# Changing a minibinder against chorismate mutase

The target is chorismate mutase from Spirochaetota: MELPSTISAIRGAICVQDDVPEQIETAAATLYREILALNALQENEVAFLLITQTSDLKSRNPATGLRKAGYCALTPLFCMQELEIEGMLEKVIRMMVVVHHPMEKTVPVFMHGAEMLRPEFAHPSL

The starting minibinder is: HFSMNLGGVYFEQRDPNRTPQEALEEMLRLLKEIAQQEDLEPEERIIVKQVMEGVEKMLEALQ

This is the structural model for those sequences.
Amino acid sequence: MELPSTISAIRGAICVQDDVPEQIETAAATLYREILALNALQENEVAFLLITQTSDLKSRNPATGLRKAGYCALTPLFCMQELEIEGMLEKVIRMMVVVHHPMEKTVPVFMHGAEMLRPEFAHPSL
Amino acid sequence: HFSMNLGGVYFEQRDPNRTPQEALEEMLRLLKEIAQQEDLEPEERIIVKQVMEGVEKMLEALQ
């Protein structure tokens, strides 16, 4: 069995203004696109995609946004509602993009209010 | 095309050349490698553990 000897994981998050299906879908697609773009990745380099959302986002599975945007044609996709944890940001979609090869440098992406989770990785122009 | 929703955990896999079991097993192996990385933040470790538990639950359901 051929396995990558090492992998990279790229983290990201995006805040959603309201628990509305279209906003969840758009936010998920936007975040994934930016992760791929800022890390110069093609989808076929992605081993799998993990998506979680906070318990206050209930109106839509963020996977729907990726499908509508044409992403994840072959990539396995796993989505989960987060357990509620006191003190964490509200209305957040989190992603981990797992790449099946090592990368010298990865660019985490935190957007639309999620920059507060990782101020050192904030991208003001995003 | 395969999808499964189990108690708020959702998995989707469209590759006709892989079984759902194969994809989930690979995910679990890679997640264990990620969980050993020293640069994960505490909240990320909690989330990775939750995801691993969800993957294990789905593997049990597919038996």
């Amino acid at each position: 069995m051929e396995l990558p000897s090492t992998i990279s994981a790229i983290r990201g998050a995006i805040c959603v203004q309201d628990d509305v299906p279209e906003q969840i879908e758009t936010a998920a697609a936007t975040l994934y696109r930016e992760i791929l773009a800022l890390n110069a990745l093609q989808e076929n380099e992605v081993a799998f995609l993990l998506i979680t959302q906070t318990s206050d986002l209930k109106s839509r599975n963020p996977a729907t946004g990726l499908r509508k945007a044409g992403y994840c044609a072959l990539t396995p996709l796993f989505c989960m509602q987060e357990l509620e944890i006191e003190g964490m940001l509200e209305k957040v979609i989190r992603m981990m993009v797992v790449v099946h090869h090592p990368m010298e440098k990865t660019v985490p992406v935190f957007m639309h209010g999620a920059e507060m989770l990782r101020p050192e990785f904030a991208h003001p122009s995003l | 095309h395969f999808s499964m929703n189990l108690g708020g955990v959702y998995f989707e896999q469209r590759d006709p050349n892989r079984t759902p079991q194969e994809a989930l097993e690979e995910m679990l192996r890679l997640l264990k490698e990620i969980a050993q990385q020293e640069d994960l933040e505490p909240e990320e470790r909690i989330i990775v553990k939750q995801v691993m538990e969800g993957v294990e639950k789905m593997l049990e359901a597919l038996q």

Every structure and outcome here reflects a computational model's picture of the interface, and none comes from an experiment.

## Design 1: Glu12→Lys and Ile34→Ser

Glu12, on the binder's second strand, forms a salt bridge with target Arg67. Ile34, on its first helix, sits against target Ile7, Ala9, Met96 and Val98.

Together these changes are predicted to impair binding, so the start remains the current lead. Lys12 keeps a backbone hydrogen bond to target Leu77 but loses the salt bridge, while small, polar Ser34 hardly reaches the hydrophobic patch. Either loss could be responsible.

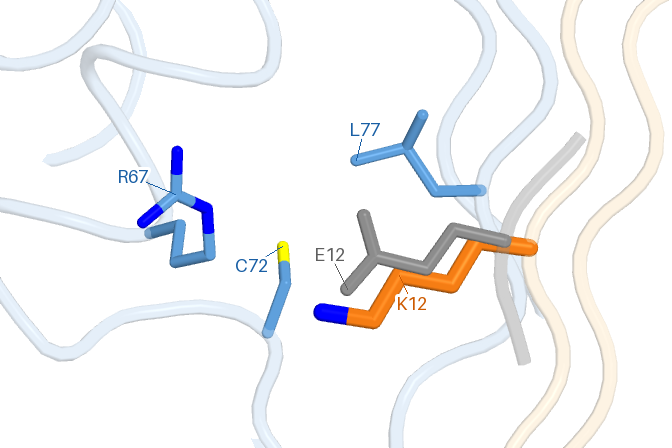
Glu12→Lys, with the old side chain gray, the new one orange, and target Arg67, Cys72 and Leu77 blue. In every panel, a dashed line is a polar contact in that particular model; only those that persist from model to model count as bonds in the text.

## Design 2: Gln37→Asp and Glu43→Asp

Binder loop residue Gln37 has no consistent partner, while Glu43, on the second helix, rests against target Met88.

Predicted binding is about the same, and neither change is kept. Asp37 only brushes the target's N-terminus. Asp43 forms a salt bridge with target Arg94, a reminder that a new charge pair need not bring a net gain.

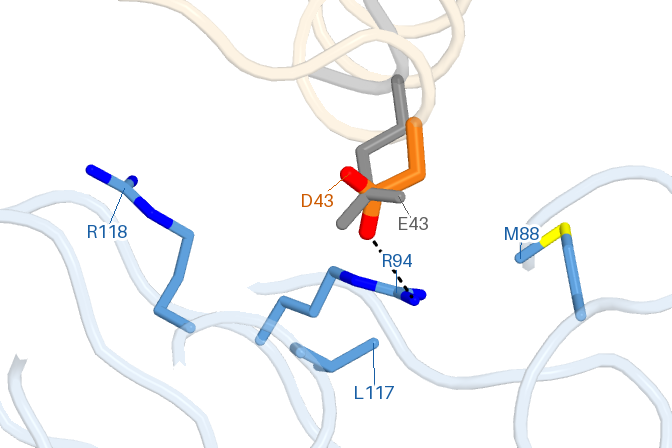
Glu43→Asp beside target Met88, Arg94, Leu117 and Arg118.

## Design 3: Leu30→Phe

On the binder's first helix, Leu30 contacts target Ile7 and Phe48.

The change is computed to be neutral, so leucine stays. Phe30 additionally reaches target Ala47 and Val98, but neighboring binder Leu31 trades target Phe48 for Leu50. The ring seems to redistribute the packing without improving it.

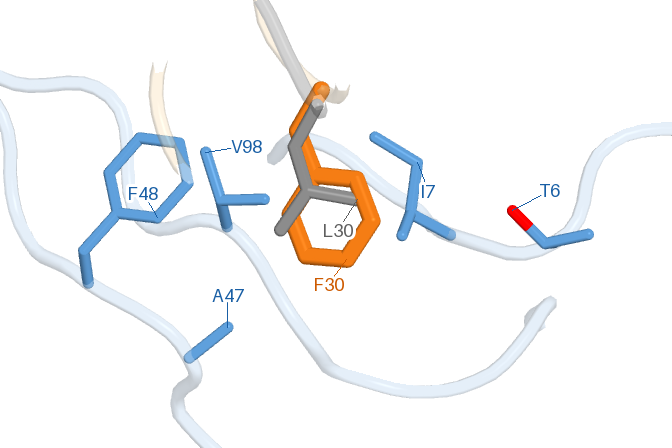
Leu30→Phe among target Ile7, Ala47, Phe48 and Val98.

## Design 4: Glu33→His

Glu33, also on the first helix, lies against target Ile7.

This design is predicted to bind about as well as the current lead and is set aside. His33 retains that contact, touches target Pro4 and hydrogen-bonds to its backbone. This target loop apparently accommodates another polar side chain with enough reach.

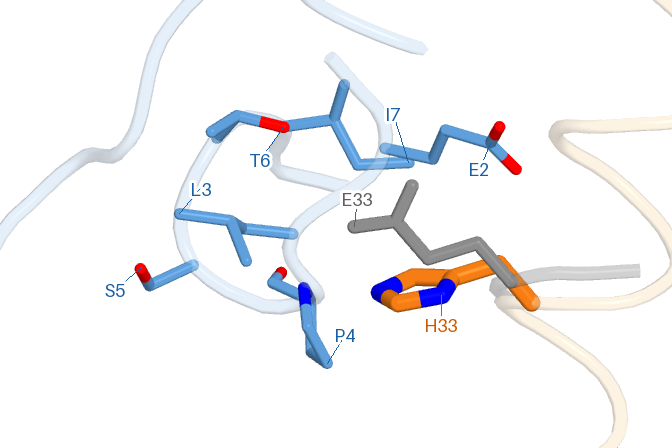
Glu33→His along the target stretch from Glu2 to Ile7.

## Design 5: Asp15→Asn

Asp15, in the loop after the binder's second strand, grazes target Leu74.

Binding is predicted to hold steady, and aspartate is retained. Asn15 sits more snugly against the leucine, but a small polar group probably gains little from a hydrocarbon neighbor.

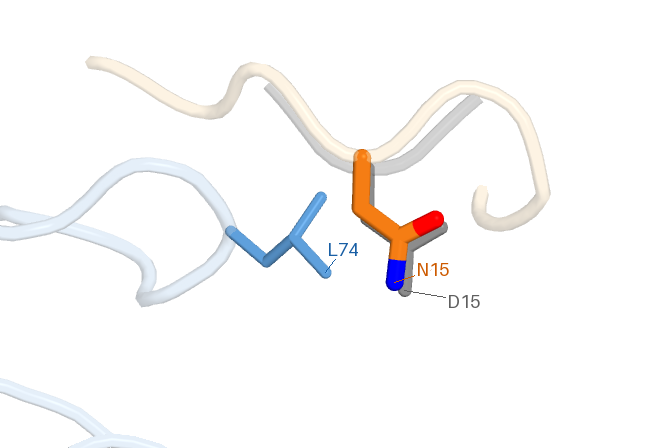
Asp15→Asn next to target Leu74.

## Design 6: Glu44→Gln

From the binder's second helix, Glu44 makes salt bridges with target Arg11 and Arg118.

The computed effect is negligible, so the current lead stands. Gln44 loses the bridges but lies against target Arg11 and Met96. Meanwhile, binder Glu43 pairs with target Arg94, which may offset the loss.

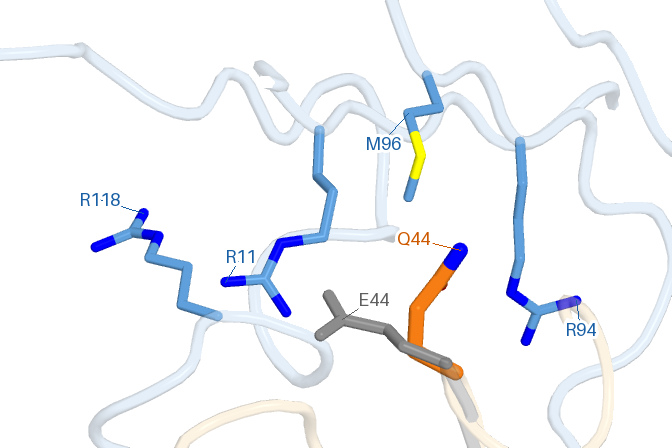
Glu44→Gln with target Arg11, Arg94, Met96 and Arg118.

## Design 7: Glu43→Gln

Here binder Glu43, which touches target Met88, gives up its charge while keeping its length.

The design is predicted to bind more tightly and becomes the current lead. Gln43 merely skims target Glu82. Elsewhere, binder Glu33 gains contact with target Thr6, while binder Glu44 loses its bridge to target Arg118. The contacts offer no clear explanation, though removing a negative charge near target Glu82 may relieve repulsion.

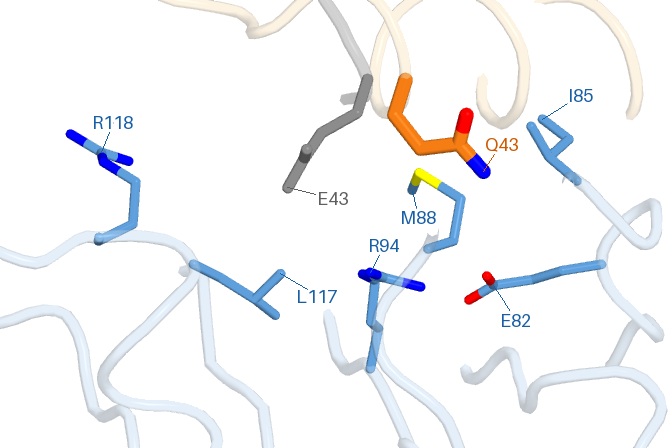
Glu43→Gln near target Glu82, Ile85, Met88 and Arg94.

## Design 8: Phe11→Gln and Met27→Leu

Phe11, on the binder's second strand, meets target Phe78. Met27, on the first helix, touches target Phe48, Pro76 and Phe78.

This pair is computed to be strongly unfavorable and is dropped. Both new residues keep the same partners, although binder Val9 loses target Phe78 and binder Glu33 packs less against target Thr6. Replacing an aromatic ring with an amide on a hydrophobic surface is a plausible cause, but neither change is tested alone.

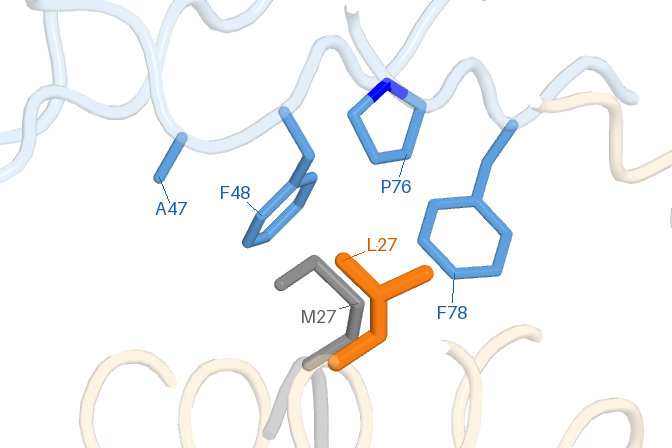
Met27→Leu facing target Ala47, Phe48, Pro76 and Phe78.

## Design 9: Val48→Tyr

Val48, on the binder's second helix, only just reaches target Met96.

With tyrosine, the design is predicted to bind more weakly, so valine stays. Tyr48 contacts target Leu50 and Met96, yet binder Glu33 loses its hydrogen bonds to target Thr6, and binder Met27 leaves target Pro76. The bulky ring may fit only by shifting the first helix.

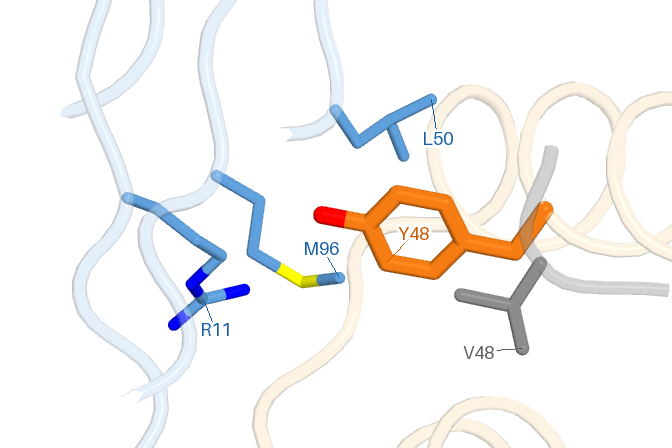
Val48→Tyr with target Arg11, Leu50 and Met96.

## Design 10: Leu30→Trp and Val55→Phe

Binder Leu30 rests on target Ile7 and Phe48, while Val55, on the second helix, meets target Phe78.

The combination is predicted to impair binding severely and is discarded. Trp30 adds target Ala47 and Phe55 still touches target Phe78, but binder Glu33 no longer lies against target Thr6 and Ile7. Crowding seems likely, though either ring, or both, could be the source.

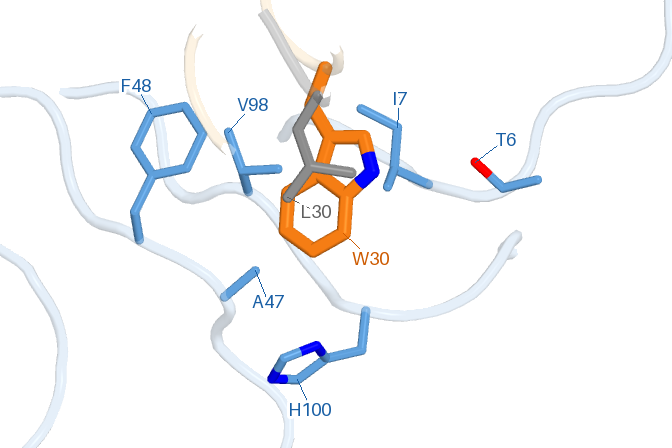
Leu30→Trp amid target Ile7, Ala47, Phe48, Val98 and His100.

## Design 11: Asp39→Leu

Binder loop residue Asp39 engages target Arg11 through a salt bridge and a hydrogen bond from its own backbone.

No real difference in binding is predicted, and the change is not adopted. Leu39 loses the bridge but preserves the backbone bond, suggesting that the charge is dispensable here.

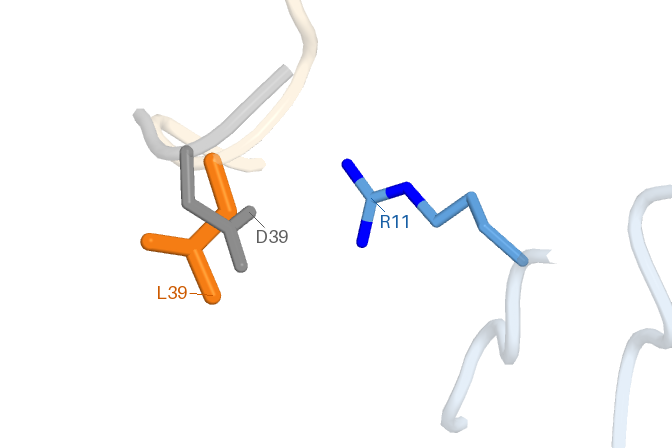
Asp39→Leu beside target Arg11.

## Design 12: Glu33→Asp and Val48→Ile

In the current lead, Glu33 hydrogen-bonds to target Ser5 and Thr6 and lies against Thr6 and Ile7. Binder Val48 grazes target Met96.

The result is computed to be unfavorable, and both changes are left behind. Ile48 makes fuller contact with the methionine, but Asp33 has no lasting contact with the target. Aspartate may be too short to reach the loop, although extra bulk at binder position 48 could also contribute.

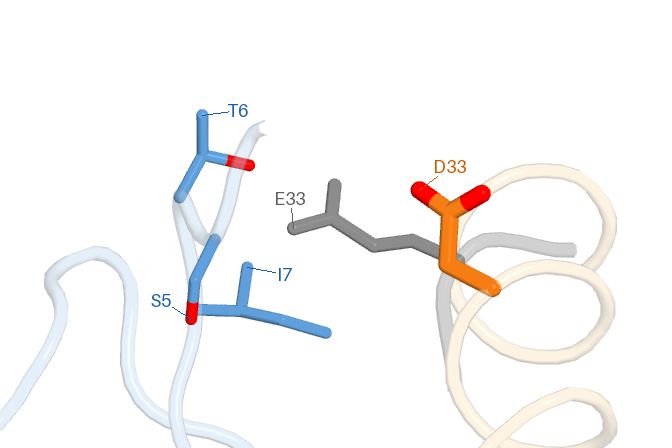
Glu33→Asp alongside target Ser5, Thr6 and Ile7.

## Design 13: Leu31→Tyr

Leu31, on the binder's first helix, leans on target Phe48.

Tyrosine is predicted to impair binding, leaving the current lead in place. Tyr31 keeps that partner and adds target Leu50, while binder Gln13 loses target Pro76. The contacts do not settle why, but a rigid ring with a hydroxyl may suit this nonpolar patch poorly.

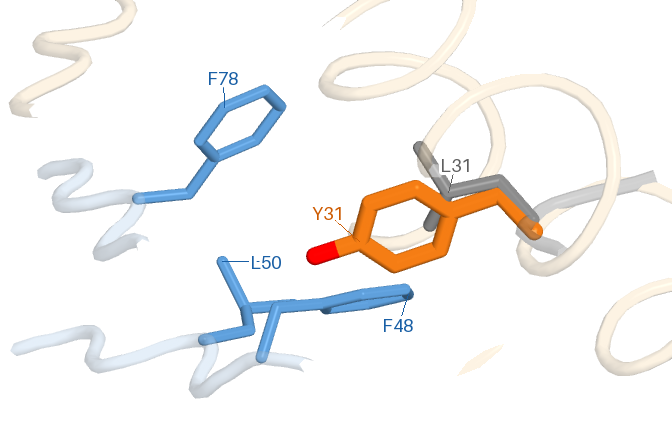
Leu31→Tyr with target Phe48, Leu50 and Phe78.

## Design 14: Met27→Gln

Binder Met27 stretches across target Phe48, Pro76 and Phe78.

Modelled binding is essentially unchanged, so methionine remains. Gln27 touches the same residues, which suggests that a flexible chain of similar length can serve here even with a polar tip.

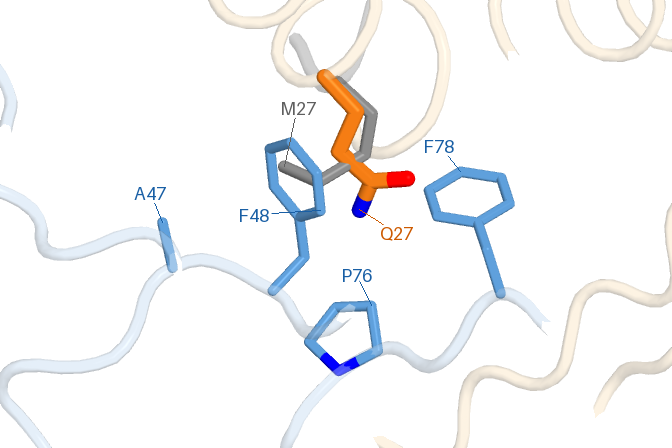
Met27→Gln opposite target Ala47, Phe48, Pro76 and Phe78.

## Design 15: Val9→Ala and Gln43→Arg

Val9, on the binder's second strand, contacts target Phe78, and binder Gln43 lightly touches target Glu82.

These changes are predicted to improve binding, and both enter the current lead. Ala9 still meets target Phe78. Arg43 extends over target Ile85 and Met88, despite the nearby positive charge of target Arg94. Binder Tyr10 and Glu12 also gain packing with target Ala63 and Leu77, respectively. Alanine may let the strand settle, or arginine's reach may help, but their shares cannot be separated.

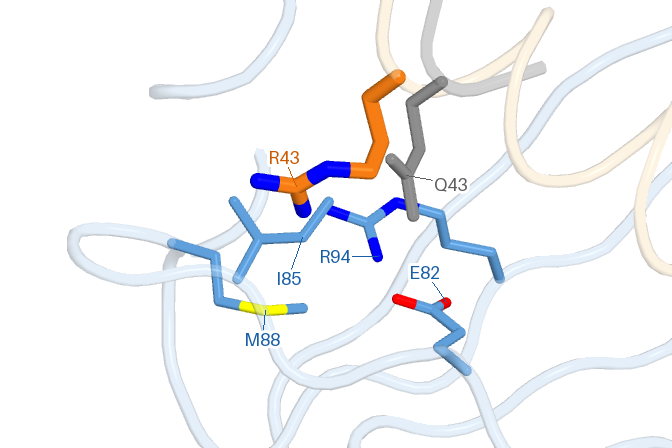
Gln43→Arg among target Glu82, Ile85, Met88 and Arg94.

## Design 16: Glu41→Asp

Binder loop residue Glu41 forms a salt bridge with target Arg118 while sitting near the like-charged target Glu120.

Shortening it is computed to be neutral, and glutamate is kept. Asp41 maintains the bridge and also touches target Phe121, so either acid appears adequate.

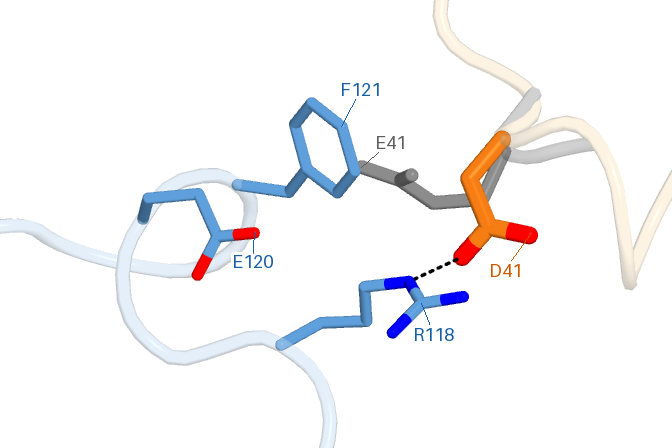
Glu41→Asp near target Arg118, Glu120 and Phe121.

## Design 17: Gln50→Tyr and Gly54→Val

Both positions lie on the binder's second helix. Gln50 contacts target Met80 and Leu83 and hydrogen-bonds to the backbone of target Gln81. Gly54 scarcely meets target Phe78 and Met80.

The design is predicted to bind much like the current lead and does not replace it. Tyr50 retains only the methionine contact, while Val54 settles against target Phe78. Added packing may balance the lost interactions.

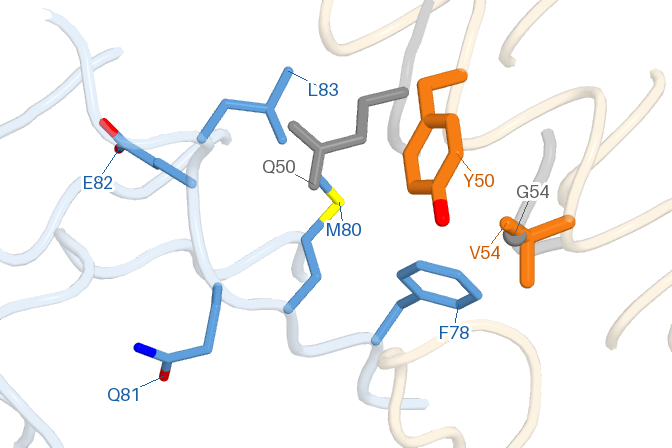
Gln50→Tyr and Gly54→Val with target Phe78, Met80, Gln81 and Leu83.

## Design 18: Val51→Ala

Val51 points from the binder's second helix toward target strand residues Leu50 and Phe78.

The change is computed to be favorable and joins the current lead. Ala51 keeps those partners and adds target Met80. Binder Ile47 now also reaches that methionine, and binder Val48 rests on target Met96. A smaller, helix-friendly side chain probably lets the helix sit closer to the sheet.

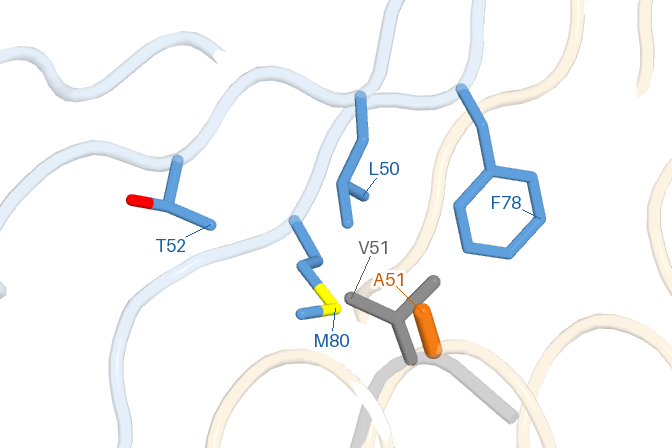
Val51→Ala facing target Leu50, Thr52, Phe78 and Met80.

## Design 19: Gln37→Leu

Gln37, in the loop between the binder's helices, now brushes target Ser5.

Predicted binding stays level, so glutamine is retained. Leu37 makes only glancing contact with target Ala9, probably burying too little surface to matter.

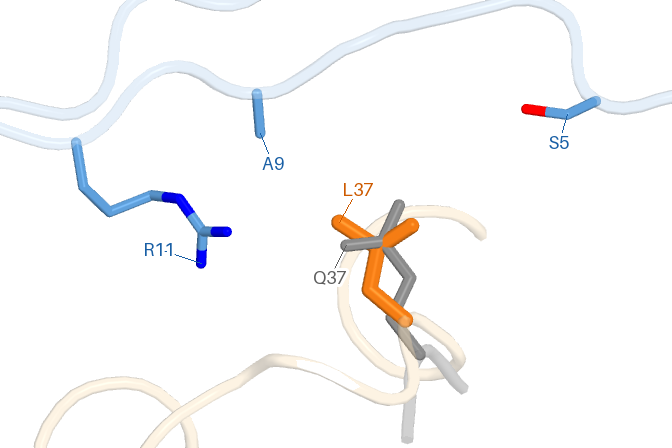
Gln37→Leu near target Ser5, Ala9 and Arg11.

## What the predictions favor

Design 18 is the best overall. It carries Val9→Ala, Glu43→Arg and Val51→Ala, and is predicted to bind far more tightly than the start.

Its sequence is: HFSMNLGGAYFEQRDPNRTPQEALEEMLRLLKEIAQQEDLEPRERIIVKQAMEGVEKMLEALQ

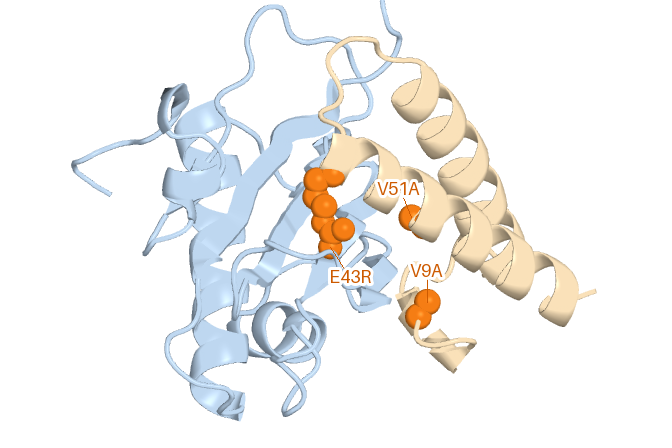
The final complex, with the target pale blue, the binder pale orange and side chains that differ from the start as orange spheres.

The predictions favor a binder that pairs a strand with the target's sheet and covers its hydrophobic face. Binder Tyr10 and Glu12 make backbone hydrogen bonds to target Cys79 and Leu77, and that glutamate also pairs with target Arg67. Binder Ala9, Phe11, Met27, Ala51 and Val55 surround target Phe78, while binder Leu30, Leu31 and Ile34 cover the patch around target Ile7, Phe48 and Val98. An aromatic at 11, an acid at 12 and an aliphatic residue at 34 look worth keeping, though that evidence comes from paired changes.

Around this core, binder position 33 seems to need a polar side chain long enough to reach the target's N-terminal loop. Position 43 fares better without a negative charge, and in the final model its arginine forms a salt bridge with target Glu82. The binder's charges at 39 and 44 can each be removed with little predicted effect.

The main thing to avoid is excess bulk against the sheet. The predictions favor alanine over valine at binder position 51, and disfavor tyrosine at 31 or 48 and the combination of Trp30 with Phe55. Phenylalanine is tolerated at 30, but compact nonpolar side chains that let the helices lie close appear to suit this surface best.